# Tuning a nanobody against fission yeast Cgi121

A helical glutamate, with an arginine three residues away on either side, is the landmark of this site on Cgi121, an EKC/KEOPS complex subunit from Schizosaccharomyces pombe. The site also takes in a proline and a leucine near the N-terminus and a largely nonpolar C-terminal helix.

Target sequence: MILPLFPETQVHVFVYENVSNCAAIHEQLISQNPIYDYAFLDAATILYKKQVYSAIIRALEDRRDEQMKTKTIHSEVILSLSPKTEISSAFRQFSMTKKSKNIVVVKIDSKLTEEEEFERLDKLVEGNRVEFSDEELQKLIDFKVLKKNYKLDPSTLENPLASILSSIALRGYS

Starting nanobody (VHH): DVQLVESGGGLVQAGGSLRLSCAASGFTFSSYAMYWGRQAPGKGREWVSGISWRGGSTAYASSVKGRFTISRDNAKNTLYLQMNNLKPEDTALYYCAAGLFPYSTDEADYQYWGQGTQVTVSS

A model of the two together, with the target as the first chain:
């Protein structure tokens, strides 16, 4: 996918369910293995495609404006999902962990087609690919986690999209 | 009680300039991407320009790129469109819109719309 305001930046997003090797992937991320240069998110924290794309857009804007707070664009996406500016909190709340079962995987600056990137990623992730869609994400979300991460109250929990997108937009500027 | 109120339209000769404003109230302006659209007589609505939450990223329809400049002032809750080198083809009702997703040209993604301000460019 190419975002209109970042026409030279190719982005791919993949969703896997029933992932059996999150602990192994996690160890490779800690080791900074360059083959694992993706953002690995816990799908329990992601309800909308627009949630992910808004975080990607914010990370890309911050990179262009030389305002990134983390070392890589993929780690910046993880930070950008958070309503808070603290890096360690964002990673605890949104990153895949050893105990994750379903994941959302983001590749930015890809030089590959979606299917070529999938073939590479599929060698790393032991799980079942599903469509990146609001329908599939809704099956994987944990609403208790979503409520905690974005401090949603009962009135916003019925339609949380506006609150979530506003949190991503306002981080560090409210 | 959300309002988007456009102003600055009018009659102008071809080659002239106008600056449109869109005053926003009733919502948190800085959490919305903002857009300009237009509708010419007898035609459908056309996306003209968009601007991200903080104004760092802008996009333009090919028909206006290089002639129009979108901007915003979040302290004043105001969106602007500077229109230069106007052509008769630019004659339209110009309206602003607000959306939470900053790069959509799909009006189904917009949450609020203004009523519009008329721009008429004479030959």
């Amino acid at each position: 996918m190419i975002l209109p305001l970042f026409p030279e930046t190719q982005v791919h997003v993949f969703v896997y369910e029933n992932v059996s090797n999150c602990a192994a992937i996690h160890e490779q991320l800690i080791s900074q293995n360059p083959i694992y240069d993706y953002a690995f998110l816990d799908a329990a924290t992601i309800l909308y495609k627009k949630q992910v794309y808004s975080a990607i857009i914010r990370a890309l804007e911050d990179r262009r404006d030389e305002q990134m707070k983390t070392k890589t664009i993929h780690s910046e996406v993880i930070l950008s999902l958070s309503p808070k500016t603290e890096i360690s909190s964002a990673f605890r709340q949104f990153s895949m962990t050893k105990k994750s079962k379903n994941i959302v995987v983001v590749k930015i600056d890809s030089k590959l087609t979606e299917e070529e990137e999938f073939e590479r990623l599929d060698k790393l992730v032991e799980g079942n690919r599903v469509e990146f869609s609001d329908e599939e994400l809704q099956k994987l979300i944990d609403f208790k986690v979503l409520k905690k991460n974005y401090k949603l109250d009962p009135s916003t929990l019925e339609n949380p999209l506006a609150s979530i997108l506003s949190s991503i937009a306002l981080r560090g500027y409210s | 009680d959300v309002q988007l109120v456009e102003s600055g339209g009018g009659l102008v000769q071809a080659g002239g300039s106008l600056r449109l404003s869109c005053a926003a109230s009733g919502f948190t302006f800085s959490s919305y991407a903002m857009y300009w659209g237009r509708q010419a007589p007898g035609k459908g609505r056309e996306w003209v320009s968009g601007i991200s939450w903080r104004g760092g990223s802008t996009a333009y329809a090919s028909s206006v790129k290089g002639r129009f400049t979108i901007s915003r002032d979040n302290a004043k809750n105001t969106l602007y469109l500077q229109m230069n080198n106007l052509k008769p083809e630019d004659t339209a009702l110009y309206y602003c819109a607000a959306g939470l997703f900053p790069y959509s040209t799909d009006e189904a993604d917009y949450q609020y719309w203004g009523q519009g301000t008329q721009v008429t460019v004479s030959s």

All structures and outcomes here were predicted by a model, not measured, and real binding may differ. A script chose the substitutions, applying each set to the current lead, the best design up to that point. Numbering is sequential along each chain.

At the start, binder S52, R54 and S57 in CDR2 surrounded that glutamate, target E61. CDR1 rested against target L170, while CDR3 laid nonpolar side chains across the site and paired its D109 with target K50.

## Step 1: A59L and Q111D

With A59L and Q111D, predicted binding was essentially unchanged, and the starting design stayed. In CDR2, alanine 59 had touched target L5, and leucine reached target P4 as well. However, binder S52 lost its hydrogen bond to target E61 and binder W53 left target S54, which may have offset the gain. Position 111 in CDR3 had no lasting contact in either form.

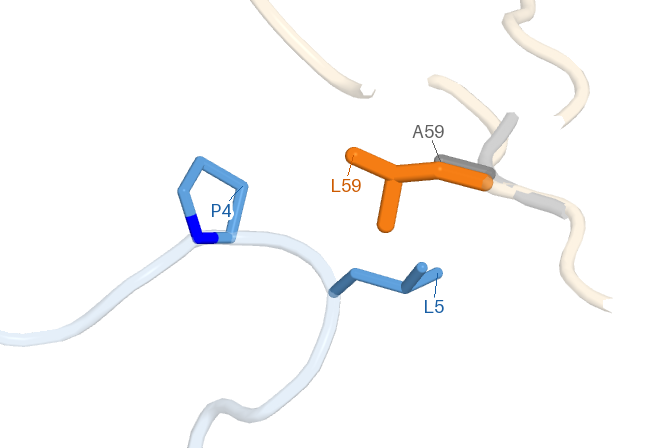
A59L beside target P4 and L5, with the old side chain gray, the new one orange and target residues blue. Throughout, dashed lines are the polar contacts of just the one model drawn; the text counts only contacts that most of the models share.

## Step 2: R54Y and Q111D

R54Y with Q111D came out far behind in the prediction. The CDR2 arginine had formed a salt bridge with target E61, hydrogen-bonded to the backbone of target A169 and leaned against target Y173. The variant could not be placed reliably, so its contacts are unknown. Since Q111D had just been tolerated, the likely cause was tyrosine, which lacks arginine's charge and flexible reach.

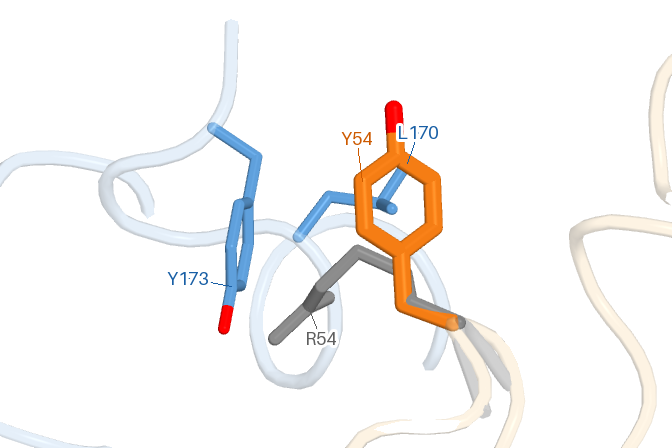
R54Y near target L170 and Y173, with the old binder overlaid on the new pose.

## Step 3: S104Y and Q111D

Pairing S104Y with Q111D left predicted binding about level. Serine 104 in CDR3 had no stable partner, whereas tyrosine reached target L5, and binder S57 settled against target E61. Other binder residues already covered that leucine, so a further ring may have had little to add.

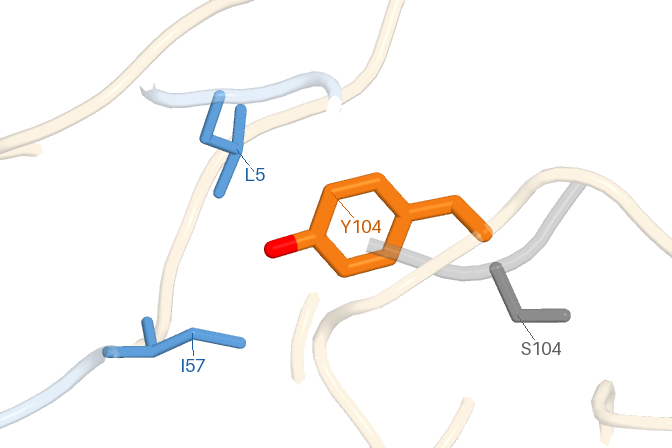
S104Y with target L5 and I57.

## Step 4: T28P and Q111D

T28P plus Q111D was computed to be neutral, so the starting design remained the current lead. Proline gave up the contact that this CDR1 threonine had made with target L170, suggesting that the contact contributed little.

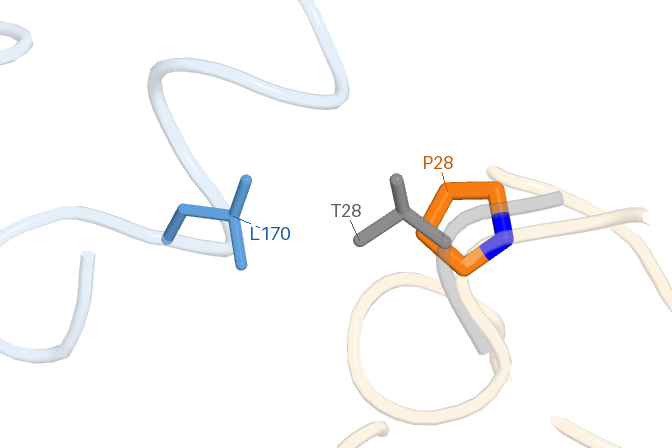
T28P and target L170.

## Step 5: S31A, G56R and Y103F

Predicted binding was far stronger with S31A, G56R and Y103F, and all three were carried forward. Glycine 56 in CDR2 had offered only a backbone hydrogen bond to target R64. Arginine kept it, adding a salt bridge to target D65 and a hydrogen bond to target Q67.

The other two substitutions each removed a hydroxyl. Binder A31 kept target L170 but lost S166, and binder F103 kept target P4 and L5 but lost I57. Binder F101 and P102 both gained contact with target S54. A long cation reaching an unused carboxylate is an attractive explanation, though no substitution was tested alone.

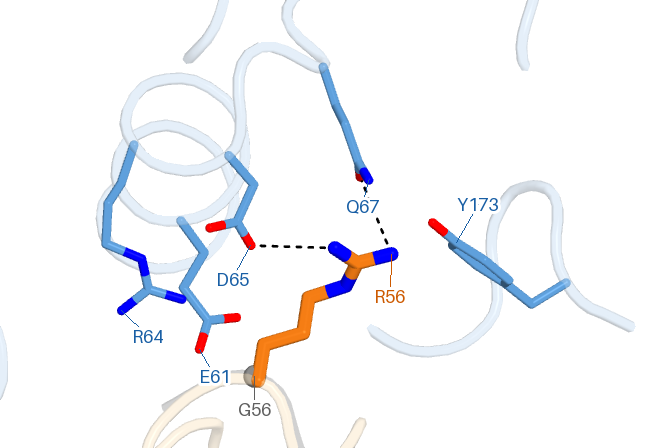
G56R among target E61, R64, D65, Q67 and Y173.

## Step 6: S52R, W53Q, R54I and F103N

Together, S52R, W53Q, R54I and F103N reduced predicted binding and were dropped. Binder R52 formed a salt bridge with target E61 and took over the bond to the target A169 backbone, but sat near the positive target R58. Binder Q53 lost the tryptophan's contact with that arginine, and binder I54 lay against target L170 and Y173.

In CDR3, N103 gained a hydrogen bond to the target L5 backbone, while CDR1 lost contacts with target L170. The new polar bonds may not have repaid the loss of two aromatic rings, but the four effects cannot be separated.

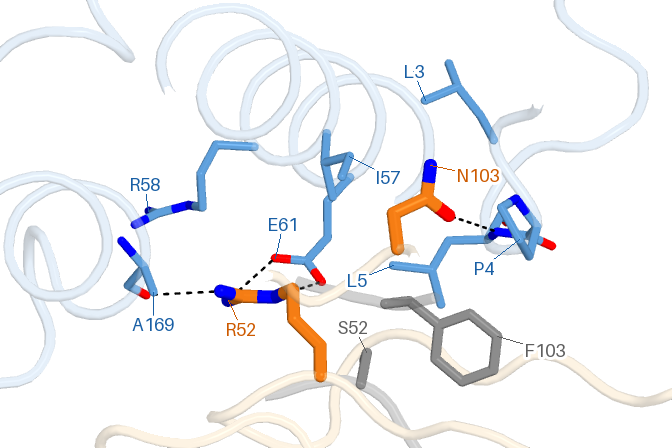
F103N and S52R with target L3, P4, L5, I57, R58, E61 and A169.

## Step 7: S52T, A59L, G99A, A108S and Q111D

The combination of S52T, A59L, G99A, A108S and Q111D came out ahead in the prediction and became the current lead. Threonine 52 preserved the hydrogen bond to target E61 and, with its extra methyl, also nestled against it. Leucine 59 reached target P4, where alanine had by then lost touch with the target. Binder R56 also engaged target E61, and binder W53 met target I57, while CDR3 released target S54.

The three CDR3 substitutions made no steady contacts, so any effect was presumably indirect. A59L and Q111D had been neutral in step 1, which points to the other substitutions or to the new background.

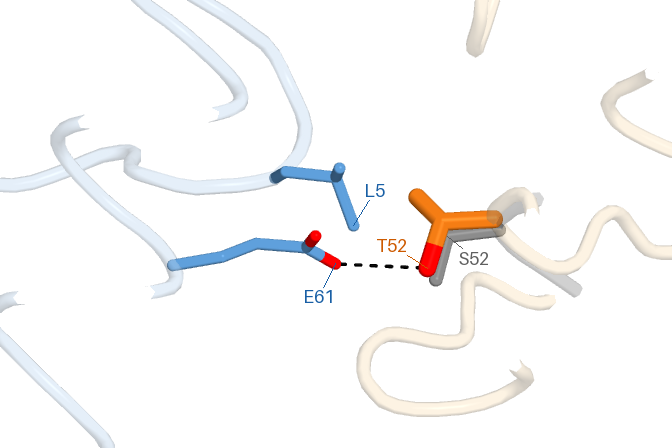
S52T with target L5 and E61.

## Step 8: G50A and A99G

G50A and the reversion A99G made no clear difference to predicted binding and were not kept. Neither binder position engaged the target before or after. Binder P102 regained target S54 as binder W53 lost target I57, possibly an even trade.

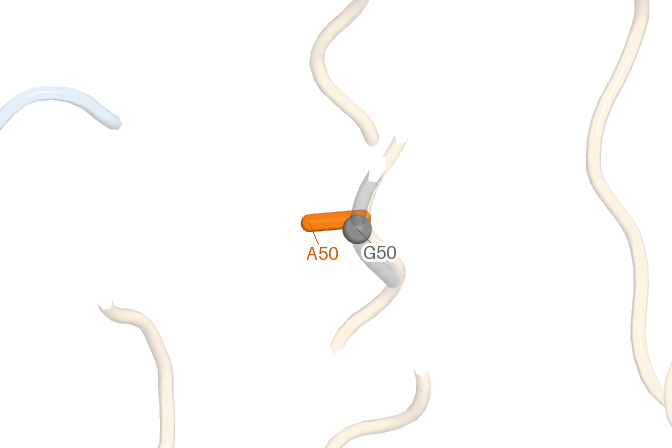
G50A, with no target residue near enough to be drawn.

## Step 9: S30N and S104T

Predicted binding was unchanged by S30N and S104T, and the current lead stood. Serine 30 in CDR1 had grazed target L170, and asparagine only brushed that residue and target Y173. Binder position 104 stayed out of contact. Small gains and losses elsewhere, including binder L59 leaving target P4, had no evident net effect.

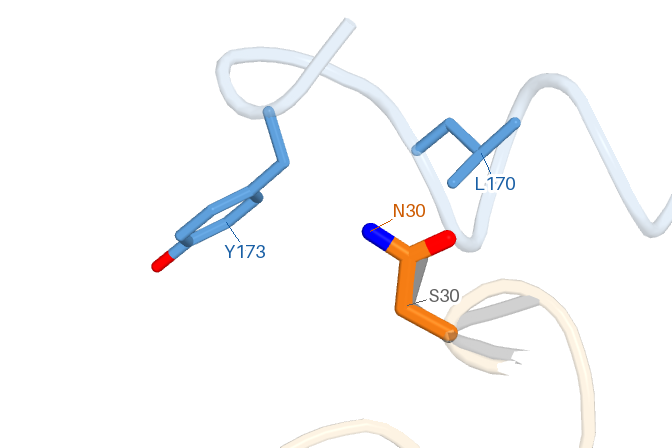
S30N near target L170 and Y173.

## Step 10: S57T, L100I and E107F

S57T, L100I and E107F finished level with the current lead in the prediction and were set aside. Threonine 57 retained hydrogen bonds to target E61 and R64, trading a backbone bond to the glutamate for packing. In CDR3, isoleucine 100 covered target A162, L165 and S166 as leucine had, and position 107 found no partner. Similar side chains appeared to do similar jobs.

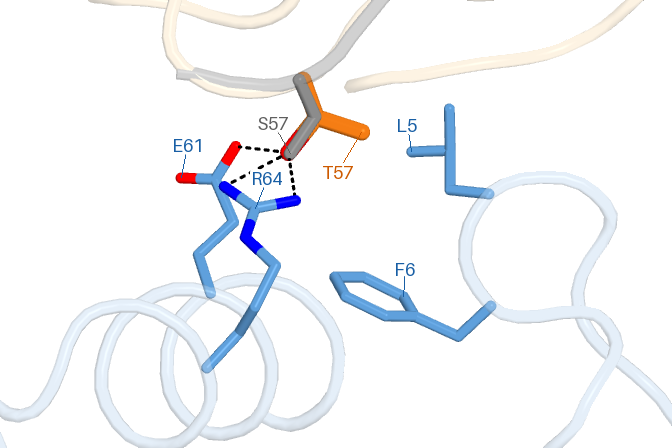
S57T with target L5, F6, E61 and R64.

## Step 11: G55S and A99G

G55S with A99G was computed to be unfavorable and was discarded. Neither position held a target contact, and binder T105 even gained one with target P4, so the contacts do not explain the loss. Because A99G was tolerated in step 8, one possibility is that CDR2 needed a backbone shape at 55 that glycine adopts more easily.

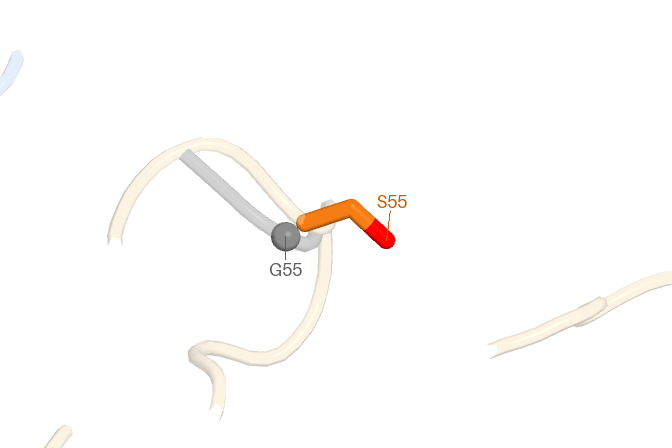
G55S, with no target residue within drawing range.

## Step 12: S30N, L100I and E107F

S30N, L100I and E107F improved predicted binding, and this variant became the current lead. Binder N30 still only skimmed target L170, binder I100 kept leucine's partners on the C-terminal helix, and binder F107 had none. Binder P102 and T105 picked up target S54 and P4 respectively, while binder T28, T52 and W53 each shed some packing.

These contacts give no clear reason for the gain. All three substitutions had appeared in neutral steps, so their effect seems to have depended on the combination.

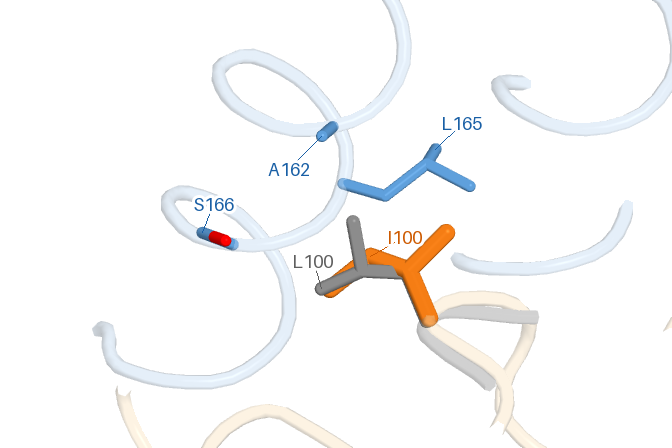
L100I against target A162, L165 and S166.

## Step 13: N30S, S57T and A99G

Predicted binding was weaker with N30S, S57T and A99G, so none was retained. Threonine 57 again kept hydrogen bonds to target E61 and R64, position 30 remained marginal, and position 99 stayed off the target. Binder T105 lost target P4, while binder F101 gained target L165. The cause is unclear, although undoing two substitutions from earlier gains may have altered the loops' preferred shapes.

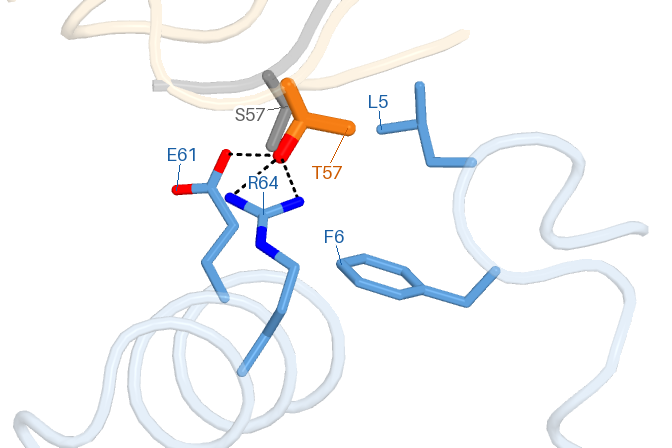
S57T alongside target L5, F6, E61 and R64.

## Step 14: W53F and S57F

W53F and S57F fell far behind in the prediction and were rejected. Phenylalanine 57 touched target F6, L60, E61 and R64 but lost serine's hydrogen bonds. Binder F53 lay against target S54 and I57, whereas tryptophan had spanned target R58 and A169.

The whole nanobody shifted, with its A31 leaving the C-terminal helix and its R54 losing the bond to target A169. A bulky ring in a small polar slot plausibly forced the move, though the smaller ring at 53 may have contributed.

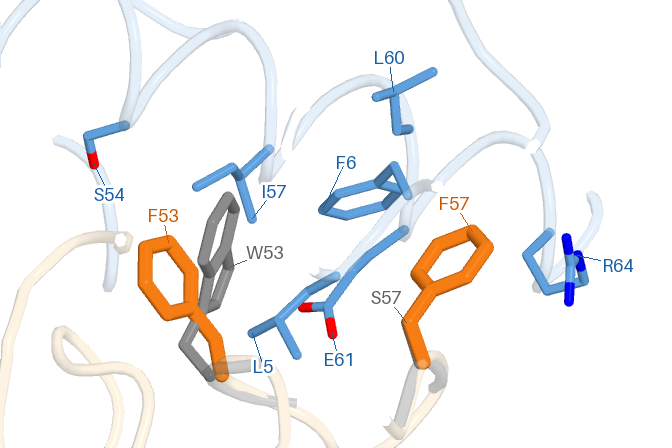
S57F and W53F with target L5, F6, S54, I57, L60, E61 and R64, with the old binder overlaid on the new pose.

## The final design and what this target wants

The best design came from step 12 and combined the substitutions of steps 5, 7 and 12. Its interface was modelled with confidence, and its predicted binding was far stronger than at the start.

Final sequence: DVQLVESGGGLVQAGGSLRLSCAASGFTFNAYAMYWGRQAPGKGREWVSGITWRGRSTLYASSVKGRFTISRDNAKNTLYLQMNNLKPEDTALYYCAAAIFPFSTDFSDYDYWGQGTQVTVSS

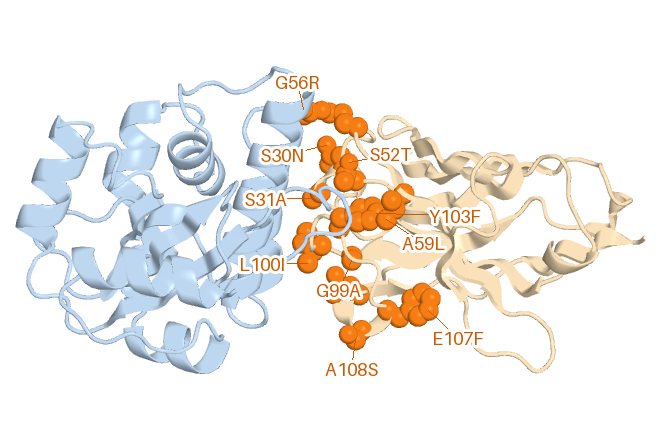
The final complex, with the target pale blue, the binder pale orange and side chains that differ from the start as orange spheres.

The predictions favored a CDR2 built around target E61, with small hydroxyl side chains at binder 52 and 57 supplying hydrogen bonds. They favored tryptophan at binder 53 and arginine at 54 to reach target A169, and another arginine at 56, which finally paired with target D62 and D65.

Around that polar center, the preferred contacts were mostly nonpolar. Binder A31 and I100 covered the C-terminal helix, binder F101 and P102 met target I57, and binder L59 and F103 gathered around target P4. Binder D109 supplied an acidic partner for target K50.

The predictions argued against tyrosine at binder 54 and, less cleanly, against replacing binder W53 or G55 or putting bulk at 52 or 57. Extra contact with target P4 or L5 was not enough alone, and every computed gain came from a set of substitutions that left the core CDR2 hydrogen bonds in place.